User: A glutamate on a strand, with charged binder side chains gathered around it, marks this site on the SUKH-3 immunity protein of a toxin-antitoxin system.

The target sequence is: MTDDYSPETRRALDDAGWTPGRQVDITNLRHWLESSGFKVSEAAERFLPEFVGLVFNISGTGITCARTPFEFNPYLAEGEDDRFNEWGEEIGDILTPLGELENGLFFLGITGSGEVCLVETWVASFGAGKEALENLVRGVRPVVIRK

The starting minibinder, 94 residues long, is: SKKERLRELLKKMIRLLEWIASESPGVDKEEAEKMYARGVAVLENIDKMSDEEILEFLKELLEYLREIAKLAPRRKFFEGKVKKAEEEYESIRS

In silico complex, binder last:
Amino acid sequence: MTDDYSPETRRALDDAGWTPGRQVDITNLRHWLESSGFKVSEAAERFLPEFVGLVFNISGTGITCARTPFEFNPYLAEGEDDRFNEWGEEIGDILTPLGELENGLFFLGITGSGEVCLVETWVASFGAGKEALENLVRGVRPVVIRK
Amino acid sequence: SKKERLRELLKKMIRLLEWIASESPGVDKEEAEKMYARGVAVLENIDKMSDEEILEFLKELLEYLREIAKLAPRRKFFEGKVKKAEEEYESIRS
Repeated sequence: MTDDYSPETRRALDDAGWTPGRQVDITNLRHWLESSGFKVSEAAERFLPEFVGLVFNISGTGITCARTPFEFNPYLAEGEDDRFNEWGEEIGDILTPLGELENGLFFLGITGSGEVCLVETWVASFGAGKEALENLVRGVRPVVIRK
Repeated sequence: SKKERLRELLKKMIRLLEWIASESPGVDKEEAEKMYARGVAVLENIDKMSDEEILEFLKELLEYLREIAKLAPRRKFFEGKVKKAEEEYESIRS
């Protein structure tokens, strides 16, 4: 499969340690997520092996908002299973934690349909797959799904 | 490290503040926004602060969280969340 990320996003991925075909063993993480009360969707099972462990130390002006640091580390959501599960029920889809955005002020999650979302006292989507990475790296404001 | 534990606890408490405030019409929004901003400022400067300075702020933030949790429609739920944060605070302090 070809990698067709924009040059800016590909540079951020490279700087974070991403390579085409990256797959990290998530057996322990999956067990931890389930034992901690989170629901793990098939979309999360596909996303996490590629991206977990990556830290993006980006900054500066973005397309529609500032580019801010983010990282993929679901362990950062420890103790927040009720927040994610309540939102999952509200939006009608499984919501699995992915990490944090903006120095830990916001959670990142992924829906069962594959949408990468900001998860706080509202939920907003960055899109799915490569589009989500593009929007996170390049500073595109996510679209509010639910308040 | 102790500093990393303090950082993670501060993040949890800032997020809990916003969660309580978002559900609670009785919380003074201007007051909550000021405490939130203070929390963010501590988080941004945490590496320049002593552990004792951070603990002192967290104690103040805990007191505020207890106060606003009483105003929440889901009071018992949020008081439980605040109690867990207090237990973690005491664990780091000891």

How do they meet?

Model: The structures and binding outcomes discussed here are all computed predictions, not measurements. That glutamate is the target's Glu100. It forms salt bridges with Lys11 and Arg15 on binder helix 1, and binder Glu8 lies close by. Helix 2 rests Val40 and Leu43 against the target's Leu105, while the binder's Arg74 and Lys81 pair with Glu86 and Asp82, respectively, on a target helix.

User: What happens with binder Glu8 to Gly, in helix 1?

Model: Predicted binding is far weaker, so the starting design remains the incumbent, the best so far. Removing an acid near the target's Glu100 might relieve repulsion, yet the mutant cannot be placed on the target with confidence. Glycine's flexibility may unsettle the helix that carries Lys11 and Arg15.

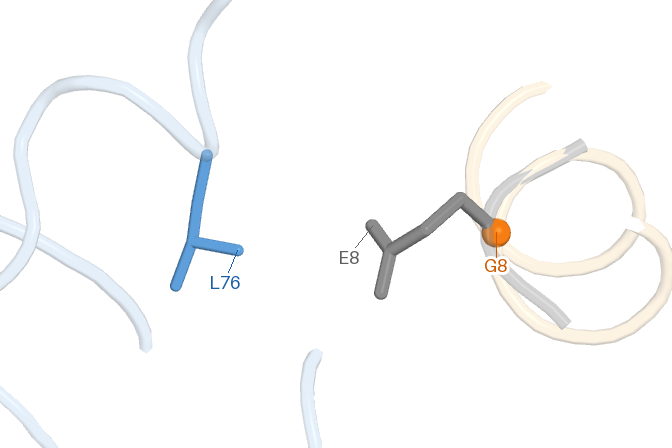
Binder Glu8 to Gly is shown near target Leu76, with the old side chain in gray, the new residue in orange and the target's residues in blue. The close-ups each come from a single predicted structure, whose polar contacts are dashed; some don't hold up in repeat predictions, and the text doesn't count them.

User: And Arg74 to Tyr, in a binder loop?

Model: This mutant ranks far lower. Arg74 forms a salt bridge with the target's Glu86, and with tyrosine no reliable binding arrangement emerges. A neutral ring probably cannot stand in for that charge pair.

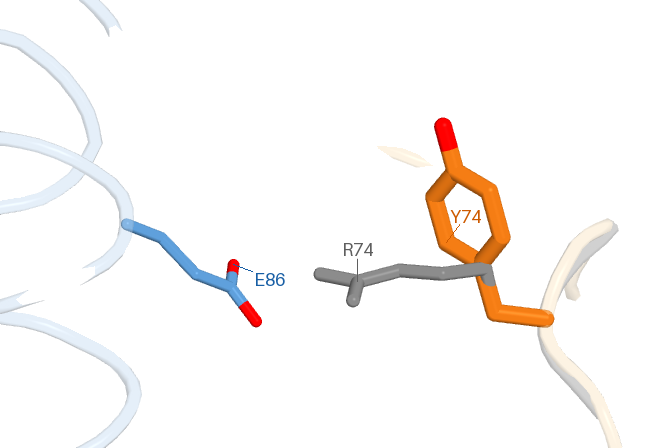
Arg74 to Tyr is shown beside target Glu86, with the mutant laid onto the earlier design's pose.

User: What about Trp19 to Phe, in binder helix 1?

Model: The replacement is predicted to be very harmful. Trp19 lies against the target's Arg83, whereas the mutant's position on the target is uncertain. Phenylalanine is still aromatic, so the indole's greater reach or its polar NH may be what matters.

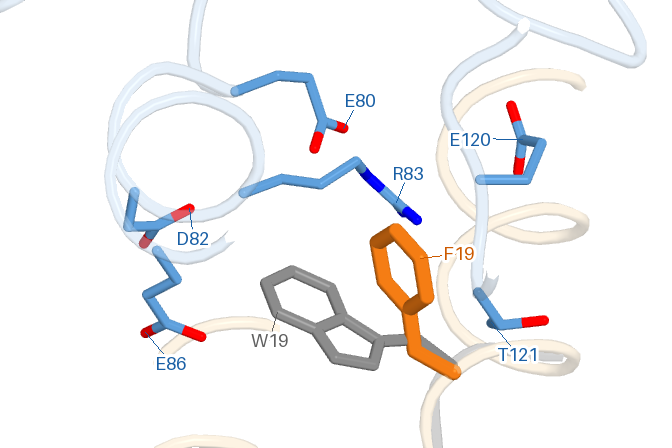
Trp19 to Phe is overlaid on the earlier pose, among target residues including Asp82, Arg83 and Thr121.

User: How does Glu44 to Tyr fare, in binder helix 2?

Model: It is predicted to bind better and becomes the incumbent. Glu44 has no lasting contact with the target, but Tyr44 hydrogen-bonds to the target's Glu102 and rests against Asn103 and Leu105. Tyrosine plausibly suits this mixed patch by offering a ring to the leucine and a hydroxyl to the acid, while removing a negative charge. The gain comes although binder Lys81 loses its hydrogen bond to the backbone of target Gly79.

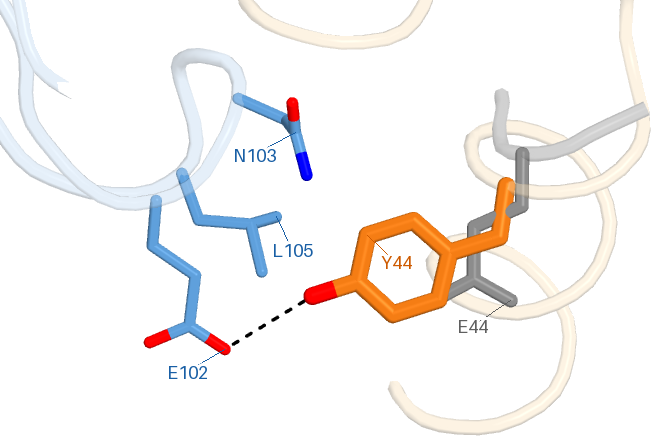
Glu44 to Tyr is shown with target Glu102, Asn103 and Leu105.

User: With Tyr44 in place, what does Glu88 to Arg do in binder helix 4?

Model: Predicted binding is stronger, and the incumbent now carries both replacements. Glu88 makes no steady contact, and Arg88 only grazes the target's Glu78, while binder Tyr44 slips off target Asn103. These contacts hardly explain the gain, though trading a negative charge for a positive one may suit so acidic a surface.

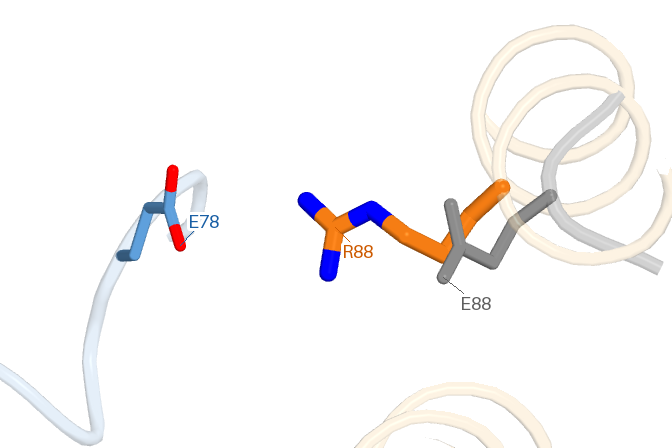
Glu88 to Arg is shown near target Glu78.

User: What follows from Leu43 to Lys, in binder helix 2?

Model: The predicted effect is strongly negative. Leu43 sits against the target's Leu105, whereas lysine hydrogen-bonds to the backbone of target Asn103. Neighboring Tyr44 regains its contact with Asn103 but loses its hydrogen bond to target Glu102. The new polar contact seems poor compensation for hydrophobic packing between leucines, and Leu43 stays.

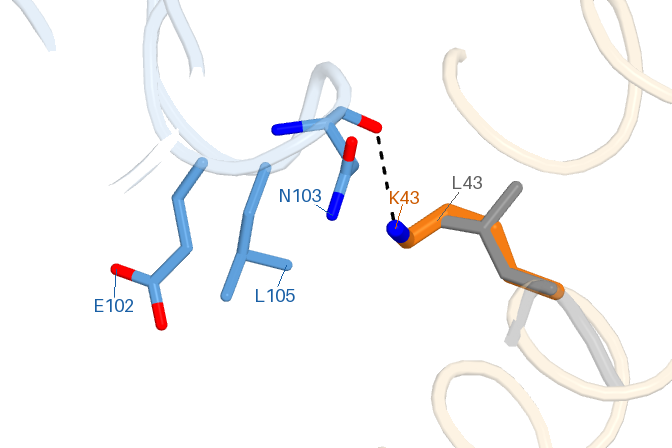
Leu43 to Lys is shown with target Glu102, Asn103 and Leu105.

User: Back in binder helix 1, what about Glu8 to Lys?

Model: It ranks lower than the incumbent. Where Glu8 sits near the like charge of target Glu100, Lys8 forms a salt bridge with target Glu78. Elsewhere, binder Trp19 loses a contact that it has with target Thr121 in the incumbent. Since glycine and lysine both fare worse, glutamate may help stabilize or position helix 1, though its target contacts do not show how.

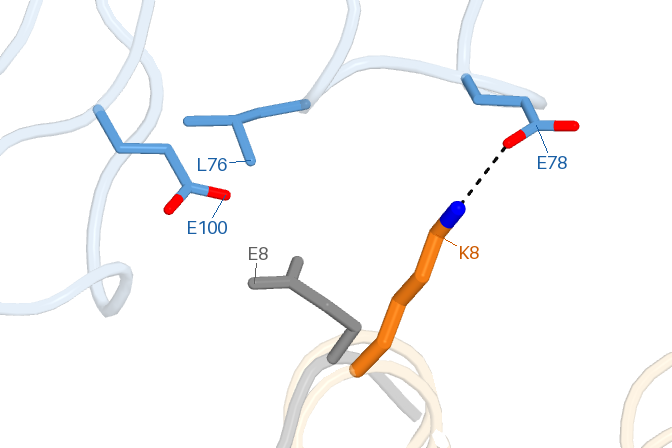
Glu8 to Lys is shown with target Leu76, Glu78 and Glu100.

User: And Glu18 to Phe, further along that helix?

Model: Predicted binding is about the same, so the replacement is not kept. Glu18 touches the target's Thr121 and lies near the like-charged Glu120, while phenylalanine spreads across both and reaches Trp122. Binder Tyr44 again trades its hydrogen bond with target Glu102 for contact with Asn103, so gains and losses may cancel.

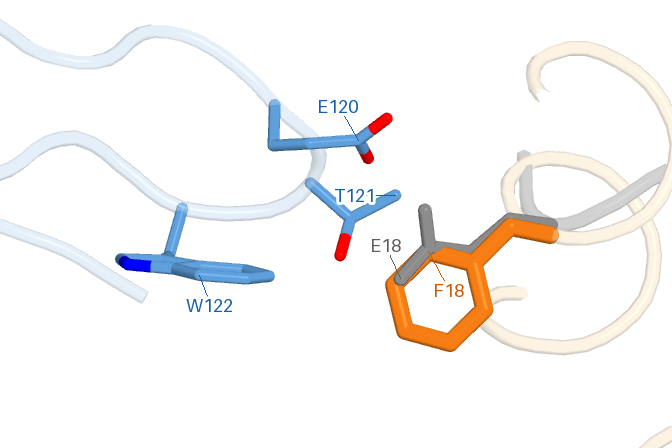
Glu18 to Phe is shown with target Glu120, Thr121 and Trp122.

User: What does Phe77 to Met do, in binder helix 4?

Model: It is predicted to be harmless but brings no gain, and the incumbent stands. Phe77 leans on the target's Asp82, which methionine only brushes. That suggests the ring contributes little against this charged residue.

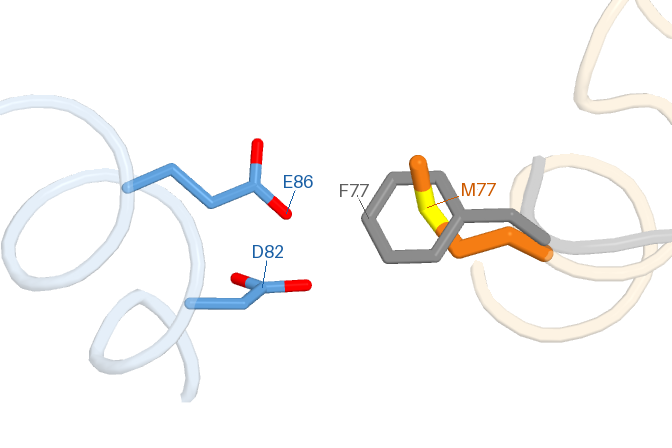
Phe77 to Met is shown with target Asp82 and Glu86.

User: How about Lys11 to His, in binder helix 1?

Model: This mutant is predicted to bind far worse. Lys11 pairs with the target's Glu100 and lies against Gly104, but histidine leaves the binder without a dependable placement. Being shorter and mostly uncharged, it probably cannot maintain the salt bridge.

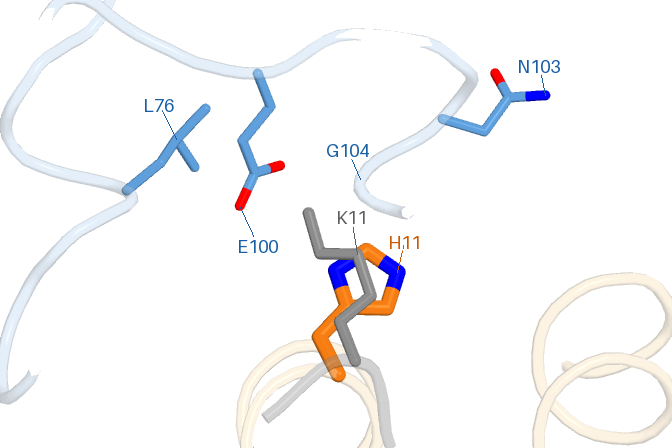
Lys11 to His is shown with target Leu76, Glu100, Asn103 and Gly104.

User: How about Phe77 to Lys, in binder helix 4?

Model: The predicted effect is positive, and Lys77 joins Tyr44 and Arg88 in the incumbent. In place of a ring resting on the target's Asp82, lysine makes salt bridges with Asp82 and Glu86. Binder Glu18 also gains a hydrogen bond to target Thr121, but that appears with Met77 too, without benefit. The added charge is therefore the likelier explanation.

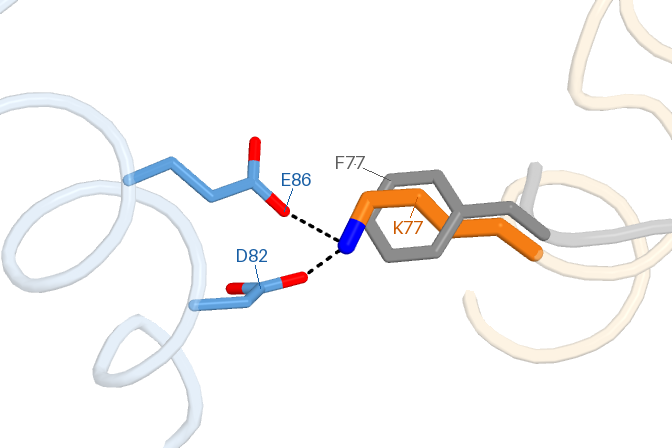
Phe77 to Lys is shown with target Asp82 and Glu86.

User: What happens with Lys11 to Arg, in binder helix 1?

Model: Predicted binding is weaker, so Lys11 stays. Arginine keeps the contact with target Gly104 but loses the salt bridge to Glu100. Binder Glu8 is also no longer close to Glu100, and binder Tyr44 comes off target Leu105. Together with histidine, this suggests the position needs lysine's shape as well as its charge.

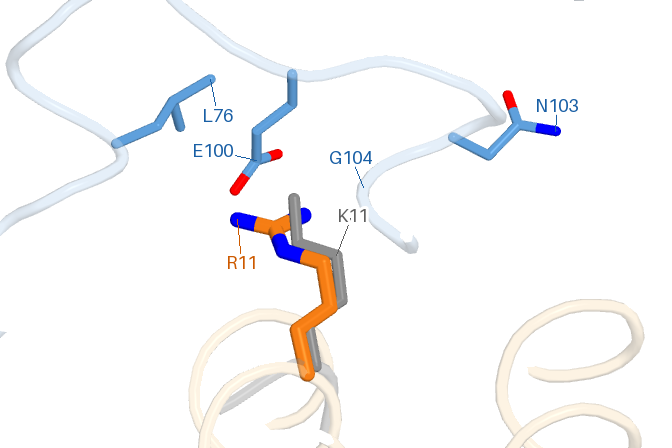
Lys11 to Arg is shown with target Leu76, Glu100, Asn103 and Gly104.

User: And Lys2 to Arg, at the start of that helix?

Model: The predicted effect is neutral, and the incumbent is unchanged. Neither side chain has a lasting contact with the target, as fits a position outside the interface.

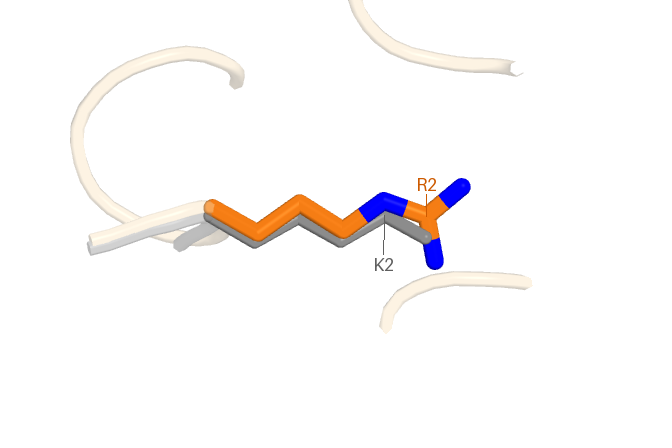
Lys2 to Arg is shown, with no target residue close enough to draw.

User: What about Leu61 to His, in binder helix 3?

Model: It ranks about level with the incumbent and is not carried forward. Neither leucine nor histidine engages the target steadily. Binder Arg88 gains a salt bridge with target Glu78, a reminder that an extra contact need not improve predicted binding.

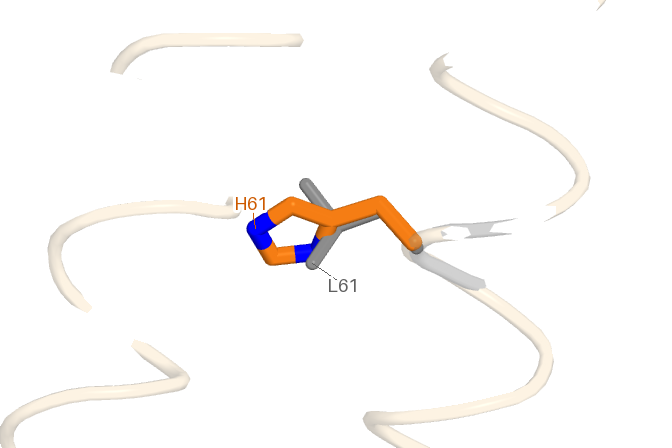
Leu61 to His is shown, with no target residue near enough to appear.

User: How does Trp19 to Arg fare, in binder helix 1?

Model: The replacement is predicted to be harmful. In the incumbent, Trp19 nestles against the target's Asp82, Arg83 and Thr121. Arginine forms salt bridges with Asp82 and Glu86, and binder Lys77 gains packing against Asp82. However, Arg19 loses the Thr121 contact and presses against the like-charged Arg83. With phenylalanine also faring worse, a broad, uncharged indole seems the best match of those tried for this patch of mixed charge.

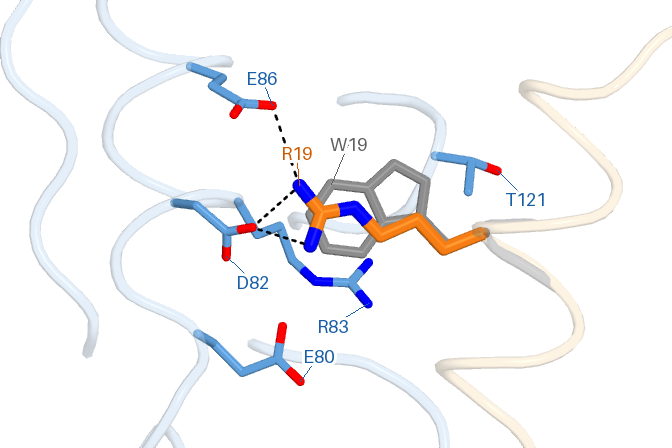
Trp19 to Arg is shown with target Glu80, Asp82, Arg83, Glu86 and Thr121.

User: And Arg15 to Glu, in the same helix?

Model: Predicted binding is far weaker, and Arg15 stays. It pairs with the target's Glu100, hydrogen-bonds to the backbone of Gly104 and lies against Phe107, while the mutant finds no convincing fit. Glutamate would be expected to repel Glu100, and its charged side chain cannot donate that hydrogen bond.

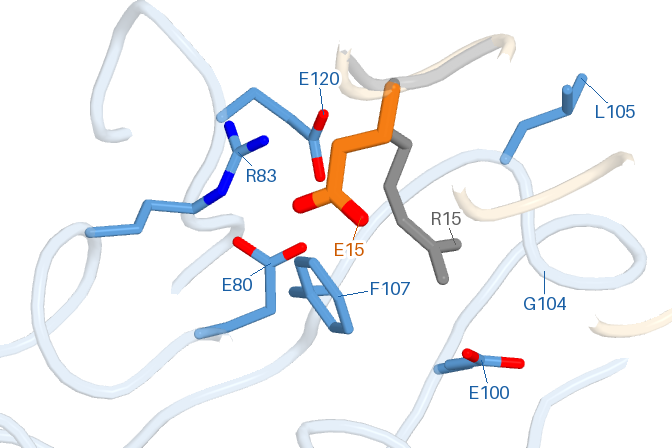
Arg15 to Glu is overlaid on the earlier pose, among target residues including Glu100, Gly104 and Phe107.

User: Which design comes out best overall?

Model: It is the one combining Glu44 to Tyr, Glu88 to Arg and Phe77 to Lys, which ranks far higher than the start and has a confidently predicted interface.

Its sequence is: SKKERLRELLKKMIRLLEWIASESPGVDKEEAEKMYARGVAVLYNIDKMSDEEILEFLKELLEYLREIAKLAPRRKKFEGKVKKAEERYESIRS

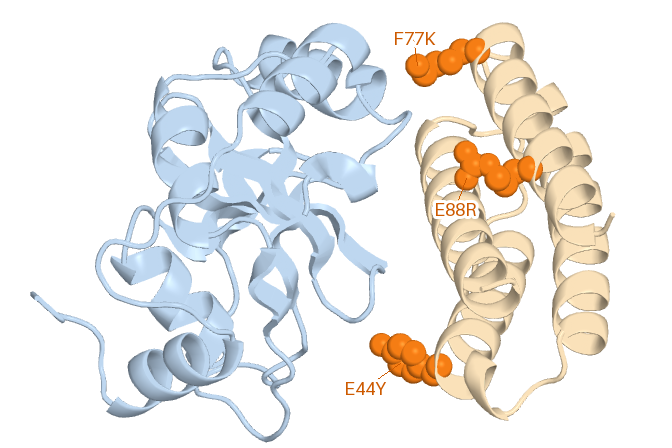
The final complex is shown with the target in pale blue, the binder in pale orange and the replaced side chains, Tyr44, Lys77 and Arg88, as orange spheres.

User: What does this target want from a binder?

Model: The predictions favor well-placed positive charges facing a largely acidic site. Binder Lys11 and Arg15 meet the target's Glu100, while binder Arg74, Lys77 and Lys81 serve the target's Asp82 and Glu86. Arginine is also favored over glutamate at binder position 88, on the fringe.

Alongside those charges, they favor tryptophan at binder position 19, against target Asp82, Arg83 and Thr121. Around target Leu105 they favor nonpolar packing, supplied by binder Val40, Leu43 and Tyr44, with the tyrosine also reaching target Glu102.

In the binder, they argue against an acid at 15, lysine at 43, tyrosine at 74, and glycine or lysine at 8. Even similar side chains are poor substitutes at 11 and 19, and a new salt bridge is no assurance of stronger predicted binding when existing packing is lost.